# Mutating a minibinder against an actinomycete anti-sigma factor antagonist

Target, an anti-sigma factor antagonist from Actinomycetes (possibly a single domain): MADDFSTDVAQDGDATVIHVRGEIDLATCERLRDAIEPHLGPAQTIVLDLSGVAFMDSSCMDLLVQARGRLTSDGGSLVLRNPSNSARLVLAASQAEDLIEADSEVHRPDSN

Starting binder: SSYSIADVMLEVYLEVPEEMKPFAAEILHELQVYAREQGLYPPFDSPEELKKYLKEMVEEGGSEETKKEIIKFAEEEKEELEAQ

All structures and binding effects described here were computed, and none was measured.

## Helix 2 and the target surface from Phe55 to Gln95

Following P22L, the binder was predicted to hold the target far more tightly. Pro22, in binder helix 2, had made no lasting contact, whereas leucine reached the target's Ala93 and Gln95. The binder's Tyr13 also gained packing against target Glu97, and its Glu26 against target Ala93. The longer nonpolar side chain probably covered surface that proline could not reach. This candidate became the parent sequence.

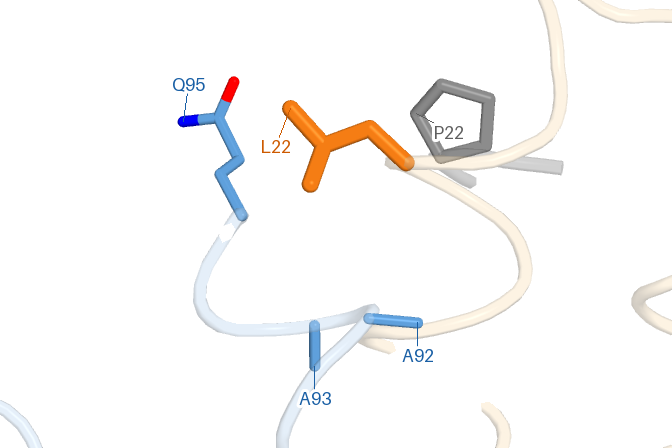
P22L beside target Ala92, Ala93 and Gln95, with the old side chain in gray, the new one in orange and target residues in blue. Throughout, dashed lines are the polar contacts of just the one model drawn; the description keeps to bonds found in a majority of the models.

R36K+E75K versus the parent sequence: predicted binding was far weaker. Like the arginine before it, Lys36 in helix 2 formed a salt bridge with target Glu23 and lay against target Phe55, both loop residues. Position 75, in helix 4, stayed off the interface. The binder's Tyr13 lost its packing against target Glu97, but neither mutation could be singled out as the cause.

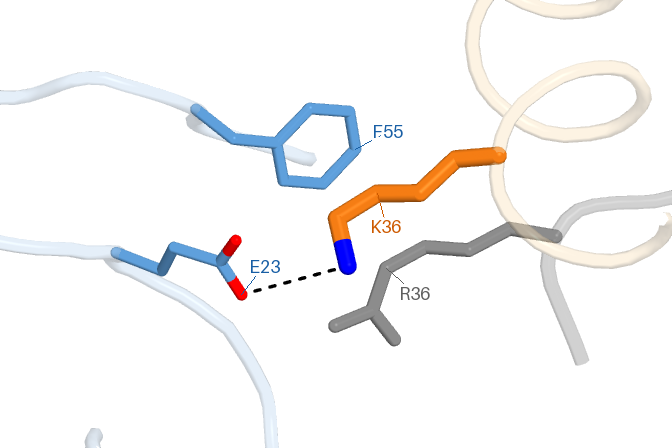
R36K with target Glu23 and Phe55.

The affinity of H29M+R36K was estimated to be far below that of the parent sequence. His29, in helix 2, had touched the target's Asp57, Leu89 and Val90. Methionine kept Val90 and added Ala93 but left the other two. Lys36 retained the arginine's partners, and the binder's Gln32 gained a hydrogen bond to the backbone of target Ser86. These mixed changes did not clearly explain so large a drop.

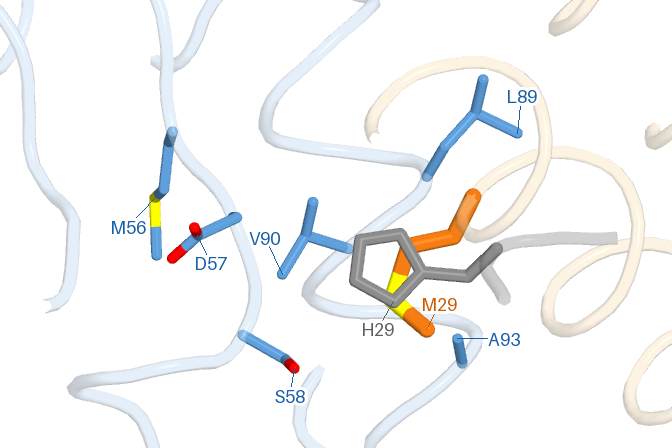
H29M among target Met56, Asp57, Ser58, Leu89, Val90 and Ala93.

## Tyr13 and the helix 2 contacts with Glu23, Phe55 and Leu89

With Y13R, the binder was expected to bind far less tightly. Tyr13, in helix 1, had rested against the target's Leu89, Ala92 and Glu97 while hydrogen bonding to Glu97. The arginine candidate could not be placed reliably, so its contacts were unknown. Although arginine can pair with glutamate, it probably made a poor substitute for a ring lying on nonpolar side chains.

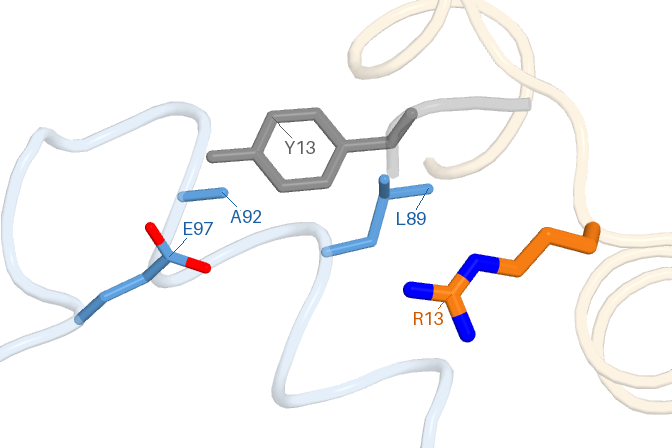
Y13R, overlaid on the earlier design's pose, with target Leu89, Ala92 and Glu97.

R36K alone versus the parent sequence: weaker in the prediction. The salt bridge to target Glu23 and the contact with target Phe55 both survived, so the contacts gave no explanation. Arginine's flat guanidinium group may suit an acid and an aromatic ring better than lysine's small amine does. The loss was milder than in either earlier pair, suggesting that E75K and H29M had each added a cost there.

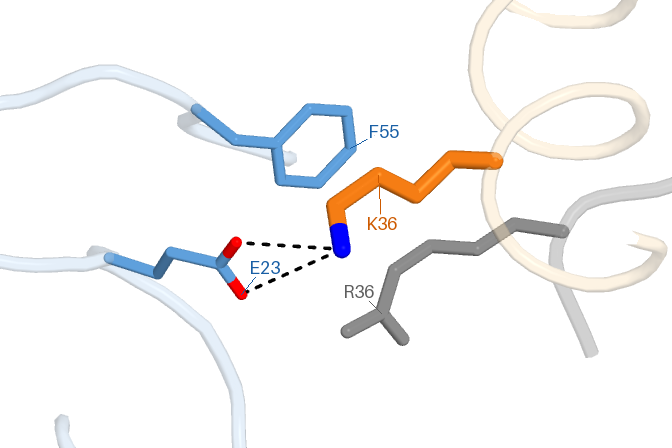
R36K next to the target's Glu23 and Phe55.

The Y13L+V33I candidate had a far lower estimated affinity than the parent sequence. Leu13 only grazed the target's Leu89 and Ala92 and, lacking a hydroxyl, lost the hydrogen bond to target Glu97. In helix 2, Ile33 settled against target Phe55, which valine had merely brushed. The loss of tyrosine seemed the likelier cause, though the mutations were not separated.

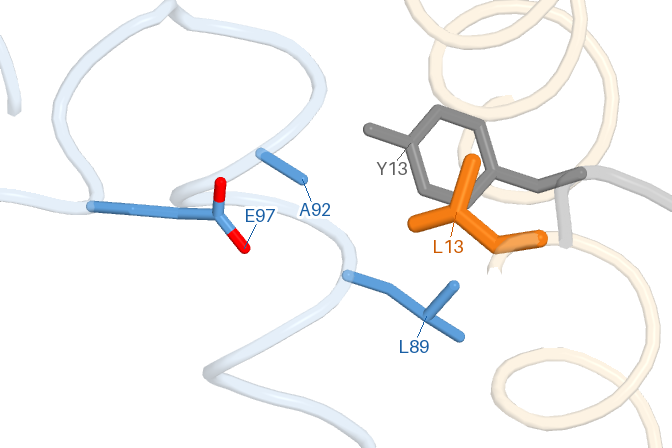
Y13L with target Leu89, Ala92 and Glu97.

Following Y13E+L22M+L28F+R36L, binding was predicted to weaken greatly. No trustworthy pose emerged. In the parent sequence, these positions had supplied the tyrosine contacts, the packing against target Ala93, Gln95 and Leu89, and the salt bridge to target Glu23. Glu13 could have been repelled by target Glu97, and Leu36 could not form a salt bridge, but the blame could not be divided among the four.

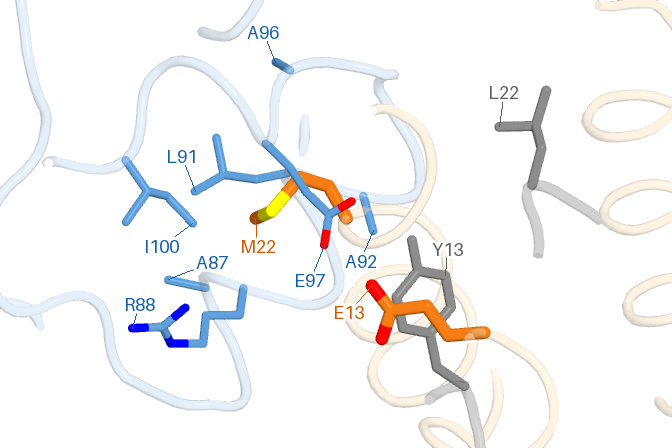
Y13E and L22M, overlaid on the earlier design's pose, with target Ala87, Arg88, Leu91, Ala92, Ala96, Glu97 and Ile100.

## Positions 10, 22 and 26 along the target helix

L10I+L22P versus the parent sequence: predicted to be weaker. In helix 1, Ile10 kept leucine's contacts with target Asn85 and Arg88 and added Leu89, while Pro22 let go of target Ala93 and Gln95. The binder's His29 picked up target Ala93, but its Glu26 lost that residue and its Tyr13 lost target Leu89. The result was consistent with undoing the benefit of Leu22.

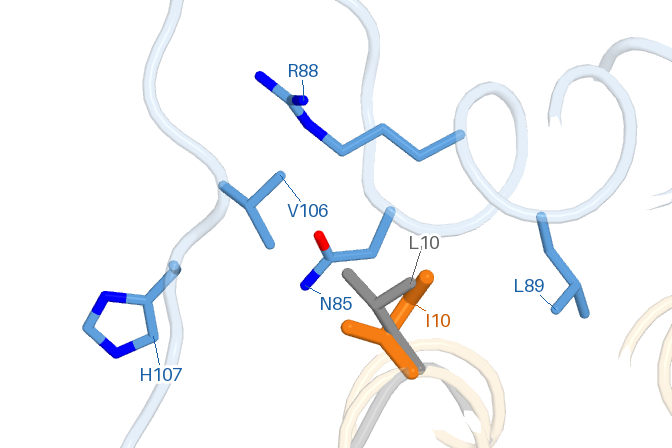
L10I, with the old binder overlaid on the new pose, near target Asn85, Arg88, Leu89, Val106 and His107.

The affinity of L22P+E26K was computed to be much lower than that of the parent sequence. Pro22 lost target Ala93 and only skimmed target Gln95. Lys26, a charge reversal in helix 2, kept just a faint touch on target Ala93, where glutamate had packed. Both changes loosened the same patch, and the share due to lysine remained unknown.

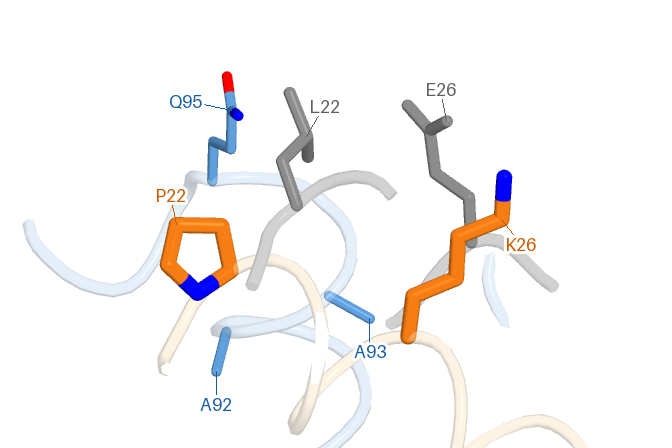
L22P and E26K with target Ala92, Ala93 and Gln95.

After L10Y+R36K, the binder was predicted to bind more tightly. Tyr10 retained the target's Asn85 and Arg88 and extended to Leu89, while Lys36 kept the same partners as arginine. Since R36K alone had been unfavorable, the gain pointed to tyrosine. Its broad ring plausibly covered both the long side chain of Arg88 and the nonpolar Leu89. Both mutations were carried into the new parent sequence.

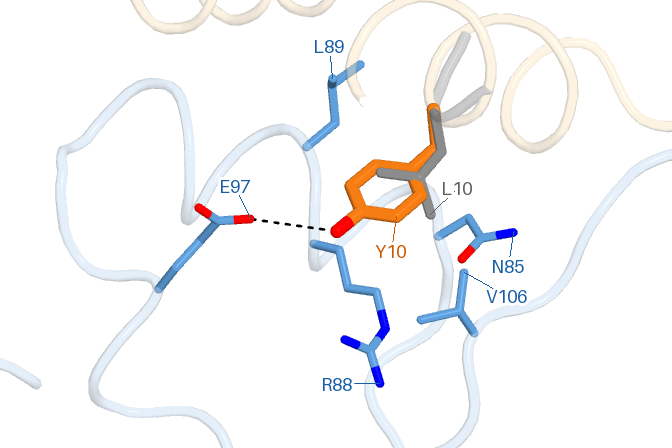
L10Y, with the old binder overlaid on the new pose, near target Asn85, Arg88, Leu89, Glu97 and Val106.

## Around target Leu89 and Ala93

L28V+P47Q versus the parent sequence: far weaker by prediction. Val28, in helix 2, still touched target Leu89 as leucine had, and position 47, in helix 3, met the target in neither form. The contacts did not account for the drop. Valine is shorter and less suited to helices, and losing proline might have altered the binder's fold, but neither idea was tested separately.

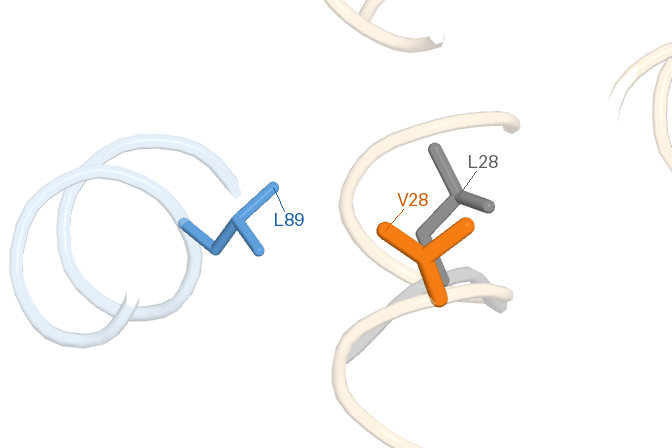
L28V with target Leu89.

The S2N+M9L+V16M+H29M candidate's affinity was estimated to exceed that of the parent sequence. The binder's loop positions 2 and 16 remained off the interface, and Leu9 in helix 1 kept methionine's contact with target Leu89. Met29 traded target Asp57 for Ala93 while holding Leu89 and Val90, an entirely nonpolar set well matched to its side chain. The binder's Gln32 gained a hydrogen bond to the backbone of target Ser86 and packing against target Leu89, while its Glu26 drew back from target Ala93.

All four mutations were carried forward, with no individual credit. H29M had earlier appeared in a much weaker candidate, where it missed target Leu89, so its value may have depended on its neighbors.

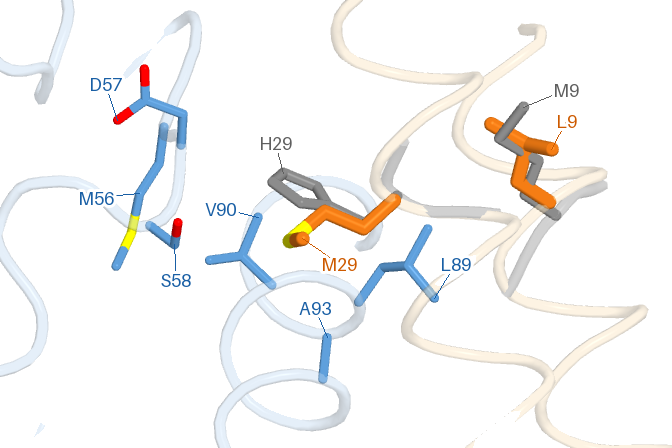
H29M and M9L with target Met56, Asp57, Ser58, Leu89, Val90 and Ala93.

Following A25L+E26D, the binder was expected to hold the target far less tightly. Leu25, in helix 2, added target Leu89 to alanine's contacts with Ala92 and Ala93, and the shorter Asp26 lost the remaining light touch on target Ala93. Meanwhile, the binder's Leu9 came away from target Leu89, and its Leu22 from target Ala93 and Gln95. Extra bulk at position 25 may have propped the surfaces apart, although it was not tested alone.

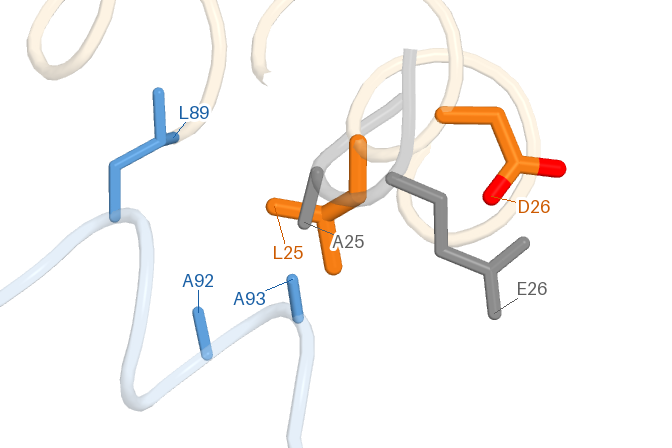
A25L and E26D with target Leu89, Ala92 and Ala93.

Y10L+M16V+M29H+K36R versus the parent sequence: weaker in the model. Among these reversions to starting residues, Leu10 lost target Leu89, and His29 exchanged target Ala93 for Asp57. Val16 stayed clear of the target, and Arg36 kept lysine's partners. The binder's Gln32 lost its hydrogen bond to the backbone of target Ser86, which had accompanied Met29 both times it was introduced. Thinner nonpolar coverage was a plausible cause.

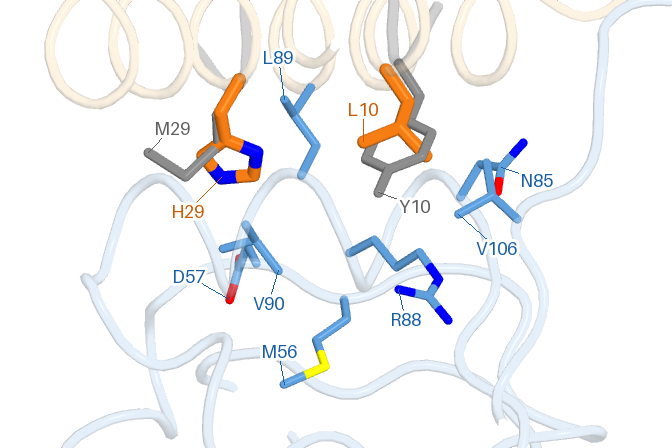
M29H and Y10L with target Met56, Asp57, Asn85, Arg88, Leu89, Val90 and Val106.

## Helix 1 and the target surface near Asn85

The estimated affinity of L14V was lower than that of the parent sequence. Neither residue at this helix 1 position made a persistent contact with the target, yet the binder's Met29 lost target Leu89. The effect was presumably indirect, perhaps because a beta-branched side chain supported the helix less well.

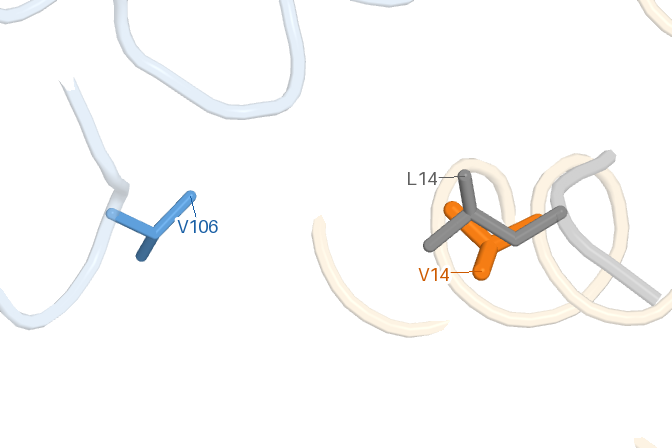
L14V with target Val106.

With A6V, binding was predicted to be far weaker. Ala6, in helix 1, had sat against target Ser86, and valine touched Asn85 as well. However, the binder's Leu9 and Met29 both lost target Leu89. The larger side chain probably acted as a wedge at a close approach, gaining a local contact at the expense of packing elsewhere.

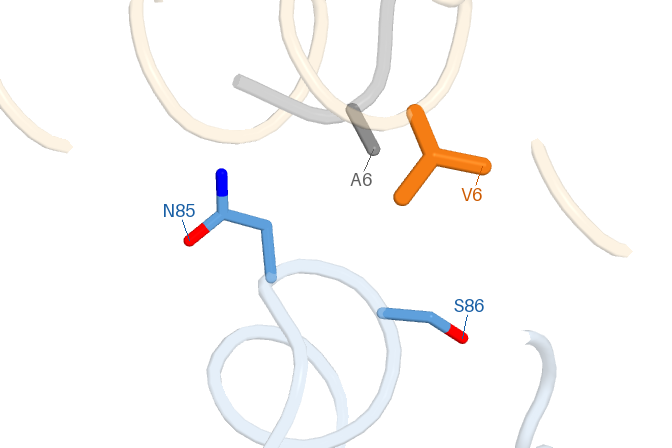
A6V with target Asn85 and Ser86.

Y10L+K36R versus the parent sequence: predicted to be far weaker. Leu10 kept the target's Asn85 and Arg88 but exchanged Leu89 for Val106, and the binder's Met29 also lost target Leu89. Arg36 maintained the contacts with target Glu23 and Phe55. Because arginine had been preferred in the earlier direct comparison, the loss again pointed to the value of Tyr10. It was unclear why this pair cost more than the broader reversion.

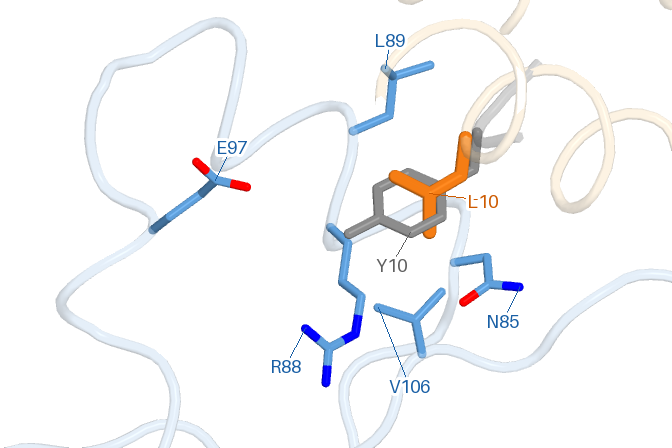
Y10L with target Asn85, Arg88, Leu89, Glu97 and Val106.

## The resulting design and the target's preferences

The best design overall carried S2N+M9L+L10Y+V16M+P22L+H29M+R36K. Its interface was modelled with confidence, and it was predicted to bind far more strongly than the starting binder.

Final sequence: SNYSIADVLYEVYLEMPEEMKLFAAEILMELQVYAKEQGLYPPFDSPEELKKYLKEMVEEGGSEETKKEIIKFAEEEKEELEAQ

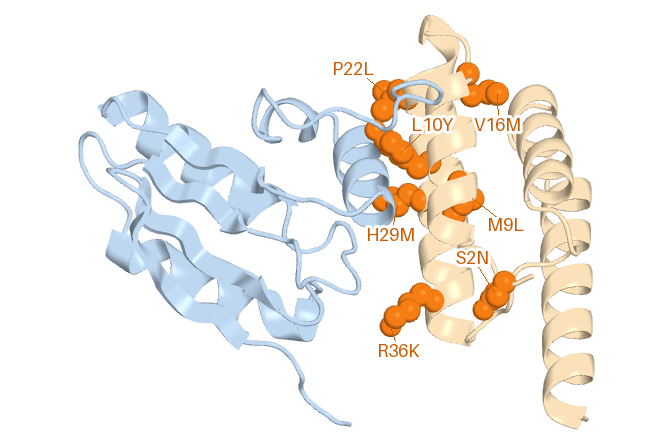
The whole final complex, with the target in pale blue, the binder in pale orange and side chains that differ from the start as orange spheres.

The predictions favored close coverage of the target's helical surface around Leu89, which the binder's Leu9, Tyr10, Tyr13, Leu28, Met29 and Gln32 all contacted. Tyrosine suited position 10, across target Asn85, Arg88 and Leu89, and position 13, where it combined packing with a hydrogen bond to target Glu97. Leucine at position 22, covering target Ala93 and Gln95, was the clearest single gain. Methionine at position 29 was favored only in combination with other changes.

Polar contacts bordered this patch: binder Asp7 to target Asn85, binder Gln32 to target Ser86, and a positive side chain at position 36 to target Glu23, beside Phe55. Arginine did better there in isolation, although the best design carried lysine.

The predictions argued against enlarging Ala6 and probably Ala25, replacing either tyrosine, restoring Pro22, or shortening Leu14 and possibly Leu28 to valine. An added contact was not enough when neighboring residues lost their hold on target Leu89 or Ala93.